A helical surface studded with lysines poses an awkward chemical problem. Each lysine offers a charged, well-hydrated tip on a flexible hydrocarbon stem, and a binder must compensate for whatever water it displaces. Translationally controlled tumor protein 2 presented such a site, with nonpolar and other polar residues among the lysines, and a nanobody addressed it through its CDR3 loop. All structures and binding outcomes here were computed, not measured.

Target sequence: MLVYQDILTGDELLSDSFPYKEIENGMLWEVEGKNPSGEEGGEDEGVDDQAVKVVDIIDTFRLQEQPSFDKKQFVMFMKRYIKQLSPKLDSENQELFKKHIESATKFLMSKLKDFQFFVGESMEGEEGSLVFAYYREGATDPTFLYLAYGLKEIKC

Starting nanobody: QVQLVESGGGLVQAGGSLRLSCAASGSTSSIKIMGWYRQAPGKQRELVAAILSDGSTLYADSVKGRFTISRGNAKNTVYLQMNSLSVEDTAVYYCAALDNDYLFLAPWEEAYDYWGQGTQVTVSS

The predicted pose of the binder on its target:
């Protein structure tokens, strides 16, 4: 089992139980979450209200929701995040990051009003990554976006 | 701590030229981007030009081909050569400095760590 930790905080943010797609030249990972299924037969069986009521990714990694970021706040986050992360990347990844992160930032900027924002369990949001969630048009399940270069793979 | 001091502003006729200077002092070794912003009366402050320590530059579309940003030999001074000035260039021009080397941050005034007090440029018709 592979776990993806925030390089800056050590928080577990994702695992290989949740497949991802690379977008924005590998700067972002796109992961589909799942809202709790309504069990259609639950009321007849006496199924109670103890069913999990949160999105699977949020529950699994105990992601902590944050207030929304406006454009200013997001730019300040990206500035701090880039400064902290860049020295921890190897030289090849530093070049790719520098080459492509602008496009990824503009993509995220275009969706700021649609995002829910999360940090890892430790709530070290001023040191670690944000995780973003939004709903595609017509979707009943959220899509999560991760800053991929800030994740490290840990074999468990 | 970094202090930025602009100079070279003044009155100039349309079609004329002017050269602004910005001198940085203090703990300047962390500065990677220096740039110029301007604010016309009643307008929002906007990027004019920025230069990274490696010489890479960024210009606003409205000044491309007319303005040139450059660094002095000691790299603690930047210049803005402004040619073919028009009345639309009238503004207070601010020097700004950023301790991050990602040039795409240069258009975002919120990213800048240090600001000068500004120098007035007035272009008469």
């Amino acid at each position: 089992m592979l776990v993806y930790q925030d390089i800056l905080t050590g928080d577990e943010l994702l695992s290989d139980s949740f497949p991802y797609k690379e977008i924005e030249n590998g700067m972002l990972w796109e992961v589909e979450g799942k809202n709790p299924s309504g069990e259609e037969g639950g009321e007849d069986e006496g199924v109670d209200d103890q069913a999990v009521k949160v999105v699977d990714i949020i529950d699994t990694f105990r992601l902590q929701e944050q207030p929304s970021f406006d454009k200013k706040q997001f730019v300040m986050f990206m500035k701090r995040y880039i400064k902290q992360l860049s020295p921890k990347l190897d030289s090849e990844n530093q070049e790719l990051f520098k080459k492509h992160i602008e496009s990824a930032t503009k993509f995220l900027m275009s969706k700021l009003k649609d995002f829910q924002f999360f940090v890892g369990e430790s709530m070290e949001g001023e040191e670690g990554s944000l995780v973003f969630a939004y709903y595609r048009e017509g979707a009943t399940d959220p899509t999560f976006l991760y800053l991929a270069y800030g994740l490290k793979e840990i074999k468990c | 701590q970094v202090q930025l001091v602009e100079s070279g502003g003044g009155l100039v006729q349309a079609g004329g030229s002017l050269r602004l200077s910005c001198a940085a002092s203090g703990s300047t070794s962390s500065i990677k981007i220096m740039g110029w912003y301007r604010q016309a009366p009643g307008k929002q402050r906007e990027l004019v030009a920025a230069i990274l320590s490696d010489g890479s530059t960024l210009y606003a579309d409205s000044v491309k081909g007319r303005f040139t940003i450059s660094r002095g030999n000691a790299k603690n001074t930047v210049y803005l050569q402004m040619n073919s000035l028009s009345v639309e260039d009238t503004a207070v021009y601010y020097c700004a400095a950023l301790d991050n080397d990602y040039l795409f941050l240069a258009p975002w005034e919120e990213a800048y760590d240090y600001w000068g007090q500004g120098t007035q440029v007035t272009v008469s018709s």

Residues were numbered sequentially along each chain, without an antibody scheme. Each mutant was made from, and compared with, the parent sequence, meaning the best design up to that point.

Y102H replaced binder Tyr102, which lay against target Ile82, Phe97, Lys98 and Ile101 and hydrogen-bonded to Ser86. Our model suggested that the mutation hardly affected recognition, so the parent sequence stood. Histidine touched only target Ile82 and Lys98, and the contacts did not explain why the losses cost so little.

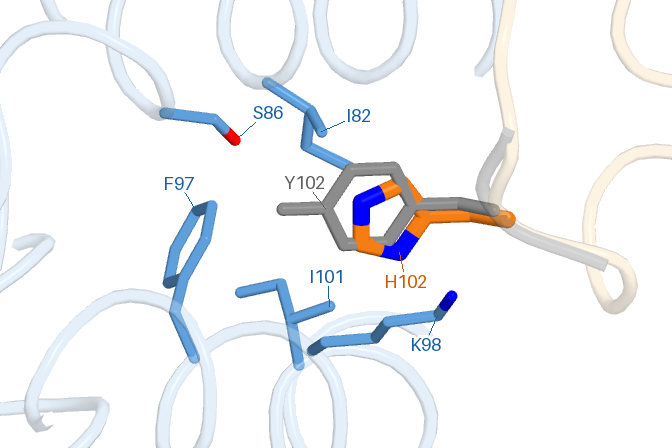
Y102H beside target Ile82, Ser86, Phe97, Lys98 and Ile101, with the old side chain gray, the new one orange and target residues blue. In every panel, a dashed line is a polar contact in that particular model; some don't hold up in repeat predictions, and the text doesn't count them.

Y102E exchanged the same tyrosine, with its ring contacts and hydrogen bond, for an acid. The mutant's predicted affinity was higher, and it became the parent sequence. Binder Glu102 met target Ile82 and formed a salt bridge with Lys98, which may have outweighed the missing ring. Elsewhere, binder Asn100 gained contact with target Lys79, and binder Glu110 with target Lys71 and Val75.

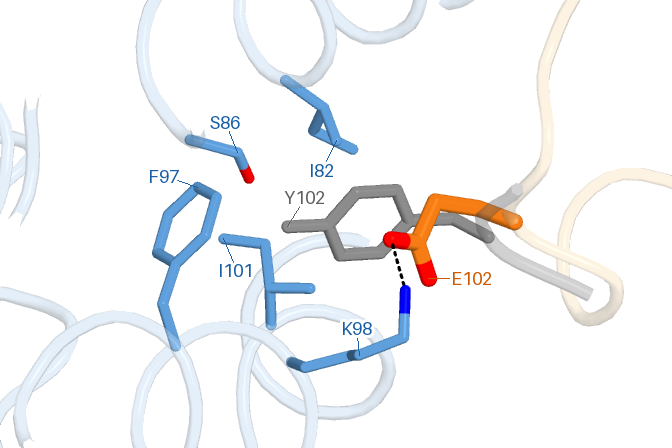
Y102E with target Ile82, Ser86, Phe97, Lys98 and Ile101.

E110R reversed the charge of binder Glu110, which rested on target Lys71, Lys72 and Val75. Predicted outcome: a large loss of affinity, so glutamate stayed. The mutant could not be placed reliably, but repulsion between arginine and the neighboring lysines was a plausible cause.

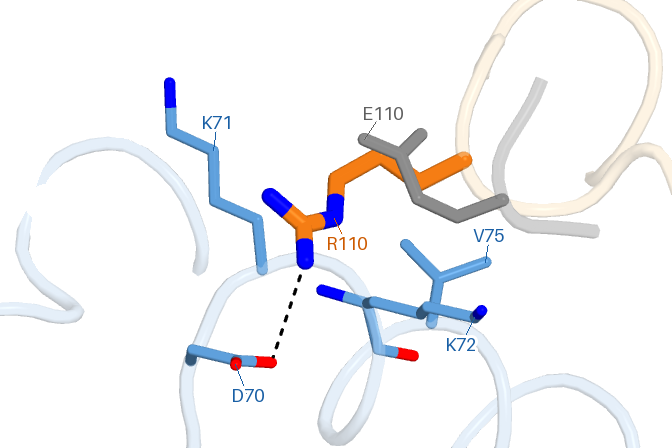
E110R with target Asp70, Lys71, Lys72 and Val75.

F104S removed the ring of binder Phe104, which touched target Ile82, Glu102 and Thr105. The model suggested that this hindered recognition, and the mutant was set aside. Serine reached only target Glu102, probably leaving nonpolar surface uncovered. The binder's own Glu102 also lost its salt bridge to target Lys98.

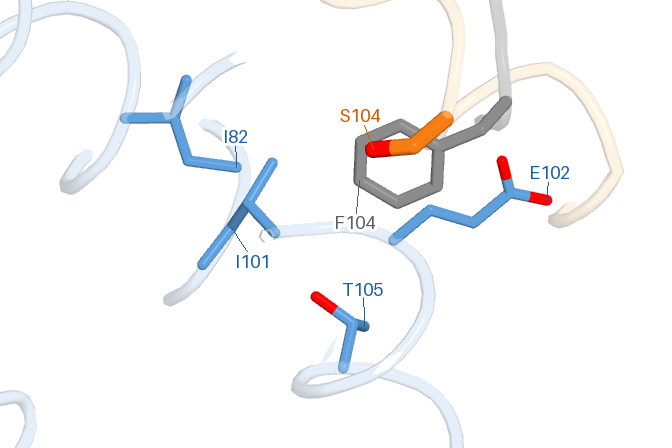
F104S with target Ile82, Ile101, Glu102 and Thr105.

P107Q changed binder Pro107, which had no persistent contact with the target. Computed affinity rose, and the mutation joined Y102E in the parent sequence. Gln107 hydrogen-bonded to target Glu102, and binder Trp108 gained contact with target Lys71 and Lys106, although binder Asp99 lost its salt bridge to target Lys79. The benefit likely came from an amide donor that proline lacks, perhaps helped by a less constrained backbone.

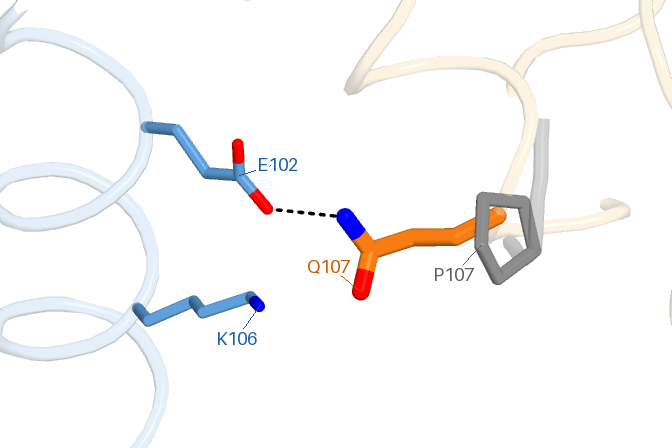
P107Q with target Glu102 and Lys106.

F104T put threonine in place of binder Phe104, which now covered target Ile82, Ile101, Glu102 and Thr105. The predicted outcome was a steep loss of affinity, and phenylalanine was retained. Threonine contacted only target Glu102, apparently being too short to reach the isoleucines.

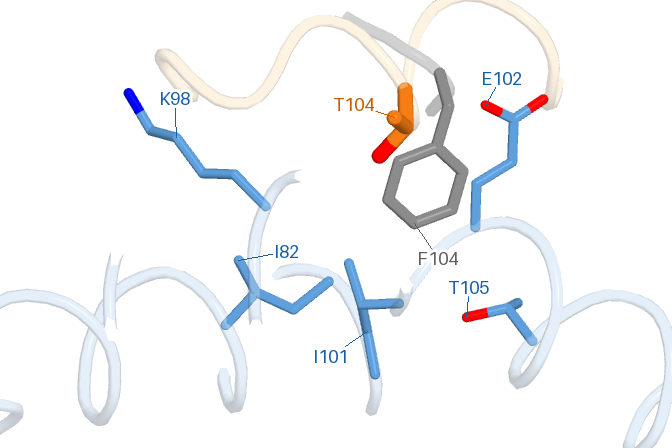
F104T with target Ile82, Lys98, Ile101, Glu102 and Thr105.

F104R introduced a long, cationic side chain where the binder's ring covered that same patch. Our model indicated severely impaired recognition, and the parent sequence was unchanged. No trustworthy bound arrangement emerged. Presumably a positive charge was poorly suited to nonpolar surface among lysines.

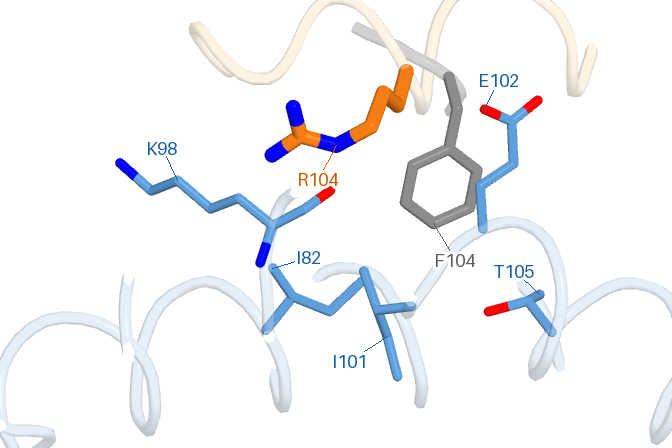
F104R with target Ile82, Lys98, Ile101, Glu102 and Thr105.

W108Q replaced binder Trp108, whose indole spread across target Lys71, Val75, Thr105, Lys106 and Met109. Modelled affinity was far below that of the parent sequence, which was kept. Glutamine held on to target Val75 alone. Binder Asp99 regained its salt bridge to target Lys79, but this seemed a poor exchange for a broad aromatic face.

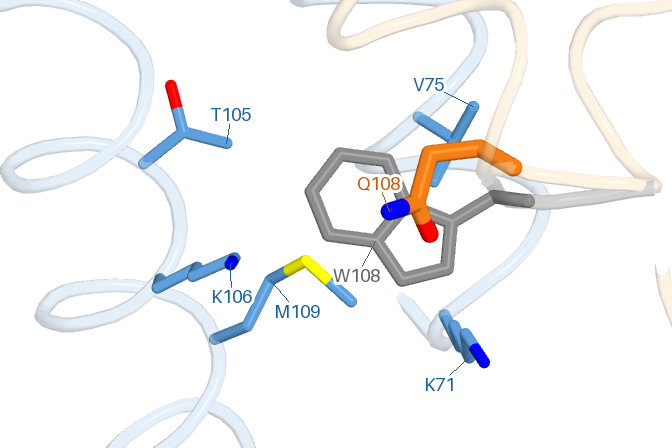
W108Q with target Lys71, Val75, Thr105, Lys106 and Met109.

E102Y put tyrosine back at binder position 102, where glutamate by now touched only target Ile82. Predicted outcome: a gain of affinity, giving a new parent sequence with Tyr102 and Gln107. Tyrosine nestled against target Ile82, Ser86, Phe97, Lys98 and Ile101 and hydrogen-bonded to Ser86. Because the opposite exchange had been favored alongside Pro107, the preference appeared to depend on the rest of the loop. Glutamate may have been competitive only while it paired with target Lys98.

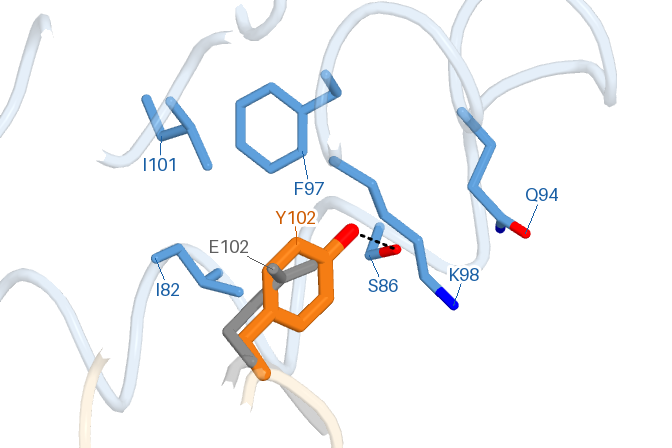
E102Y with target Ile82, Ser86, Gln94, Phe97, Lys98 and Ile101.

Y102F deleted the hydroxyl through which binder Tyr102 bonded to target Ser86. The model suggested essentially unchanged recognition, and tyrosine stayed. Phenylalanine preserved the ring's contacts, while binder Asn100 lost its packing against target Lys79. The hydrogen bond to Ser86 therefore seemed to contribute little.

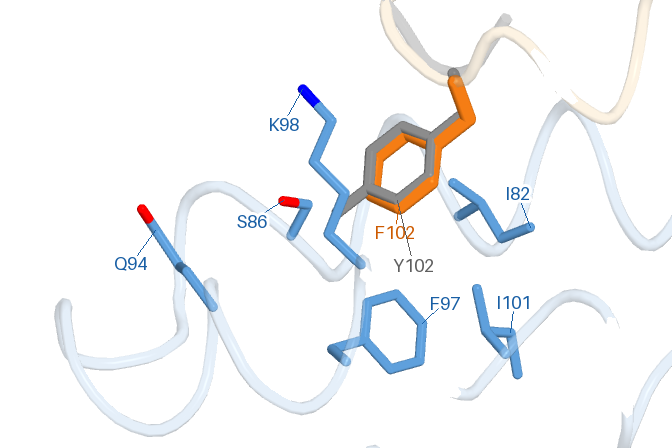
Y102F with target Ile82, Ser86, Gln94, Phe97, Lys98 and Ile101.

F104V substituted a small, branched hydrocarbon for the binder ring lying on target Ile82, Ile101, Glu102 and Thr105. The mutant's expected affinity was much lower, and it was dropped. Valine missed both isoleucines, suggesting that hydrophobicity without reach was insufficient. Binder Asn100 also lost its hold on target Lys79, although binder Asp101 gained a salt bridge to target Lys98.

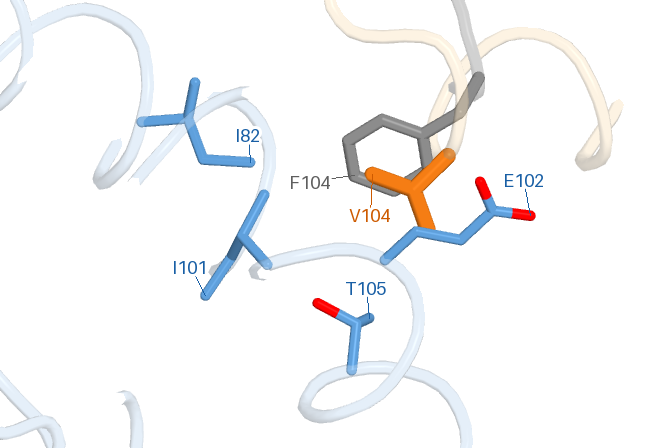
F104V with target Ile82, Ile101, Glu102 and Thr105.

F104S, now in the Tyr102/Gln107 background, again took the binder's ring off that patch. The prediction was a large loss of affinity, leaving the parent sequence in place. Serine once more touched only target Glu102, and binder Asn100 no longer packed against target Lys79. Binder Leu105 picked up target Ile82 but apparently could not stand in for the ring.

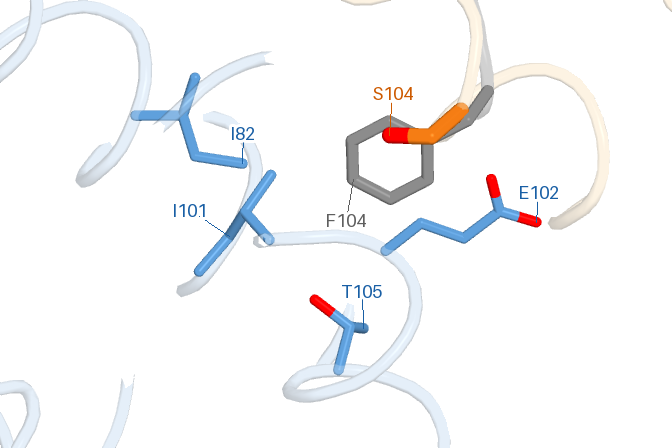
F104S with target Ile82, Ile101, Glu102 and Thr105.

W108Y placed a smaller aromatic where binder Trp108 contacted target Val75, Thr105, Lys106 and Met109. Our model suggested little effect on recognition, so tryptophan remained. Tyrosine met target Lys71, Val75 and Met109, while binder Asn100 lost packing with target Lys79. Taken with W108Q, this implied that an aromatic face spanning target Val75 and Met109 mattered more than the indole itself.

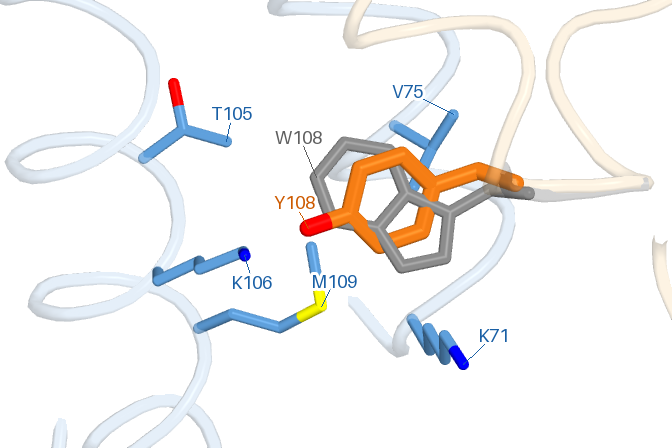
W108Y with target Lys71, Val75, Thr105, Lys106 and Met109.

A111Q lengthened binder Ala111, whose backbone hydrogen-bonded to target Lys79. Computed affinity fell far below that of the parent sequence, and alanine was kept. Glutamine preserved that bond, touched target Val75 and Lys79, and added a hydrogen bond to the Val75 backbone. However, binder Asn100 lost both its hydrogen bond and its packing with target Lys79, and binder Glu110 lost target Lys71. The added bulk probably displaced neighboring parts of the loop.

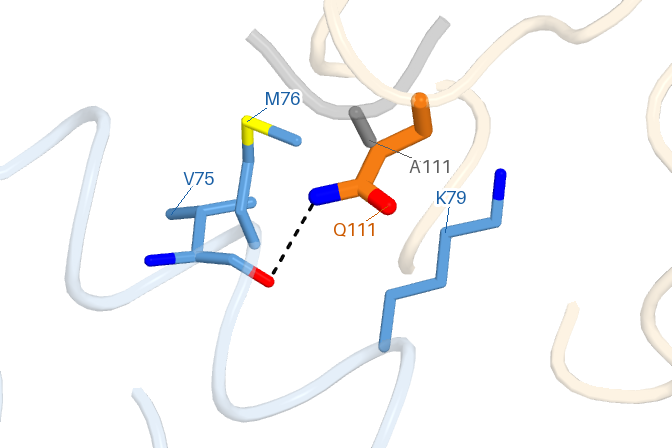
A111Q with target Val75, Met76 and Lys79.

F104L set a sizeable aliphatic side chain where binder Phe104 met target Ile82, Ile101, Glu102 and Thr105. Predicted outcome: a loss of affinity, so the mutation was not carried forward. Leucine retained only target Glu102 and Thr105. Binder Asp101 gained a backbone hydrogen bond to target Lys98, while binder Asn100 and Trp108 lost packing with target Lys79 and Lys106, respectively. Leucine's size may have made it less damaging than valine, but it still missed the isoleucines.

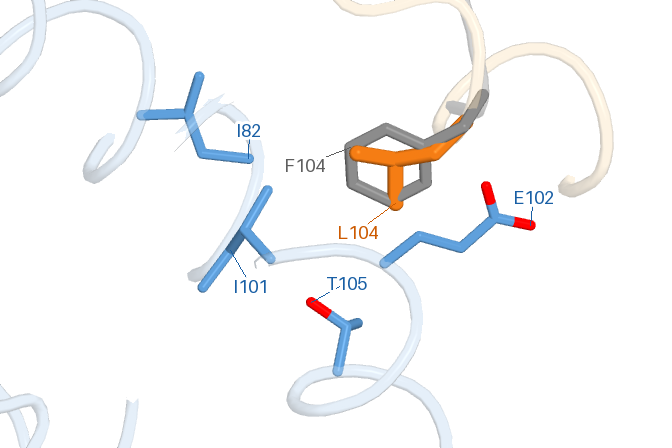
F104L with target Ile82, Ile101, Glu102 and Thr105.

The best design overall was the parent sequence produced by E102Y. Since position 102 had returned to tyrosine, it differed from the start only by P107Q. It was predicted to bind far better than the starting nanobody, and its interface was modelled with confidence.

Final nanobody: QVQLVESGGGLVQAGGSLRLSCAASGSTSSIKIMGWYRQAPGKQRELVAAILSDGSTLYADSVKGRFTISRGNAKNTVYLQMNSLSVEDTAVYYCAALDNDYLFLAQWEEAYDYWGQGTQVTVSS

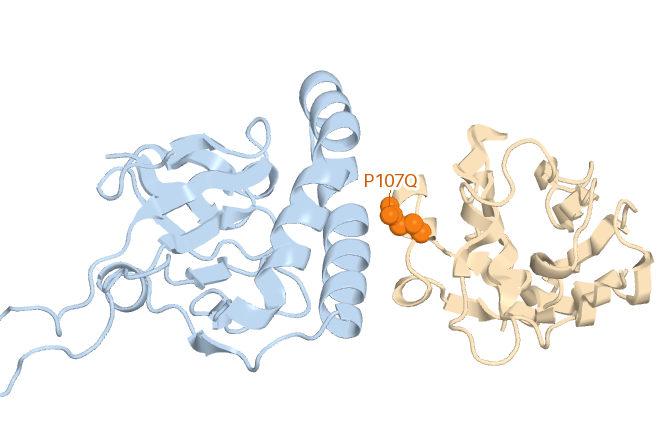
The final complex, with the target pale blue, the binder pale orange and the side chain changed by P107Q as orange spheres.

For this target, the predictions favored a CDR3 with aromatic rings on the nonpolar patches and polar partners around them. Binder position 104 called for phenylalanine reaching target Ile82 and Ile101, and position 108 for tryptophan or tyrosine over target Val75 and Met109. Glutamine was preferred to proline at binder position 107, opposite target Glu102. Binder position 102 was more tolerant, although alongside Gln107 tyrosine beat glutamate and phenylalanine served about equally well.

In the favored model, binder Asp99 and Asp113 paired with target Lys83 and Lys79, respectively, and binder Leu98, Asn100 and Leu105 gathered around that same Lys79, though none of these positions was varied. The predictions supported keeping binder Glu110 acidic and Ala111 small. They argued against arginine at 104 or 110, smaller nonaromatic residues at 104 or 108, and extra bulk at 111, even when it added contacts of its own.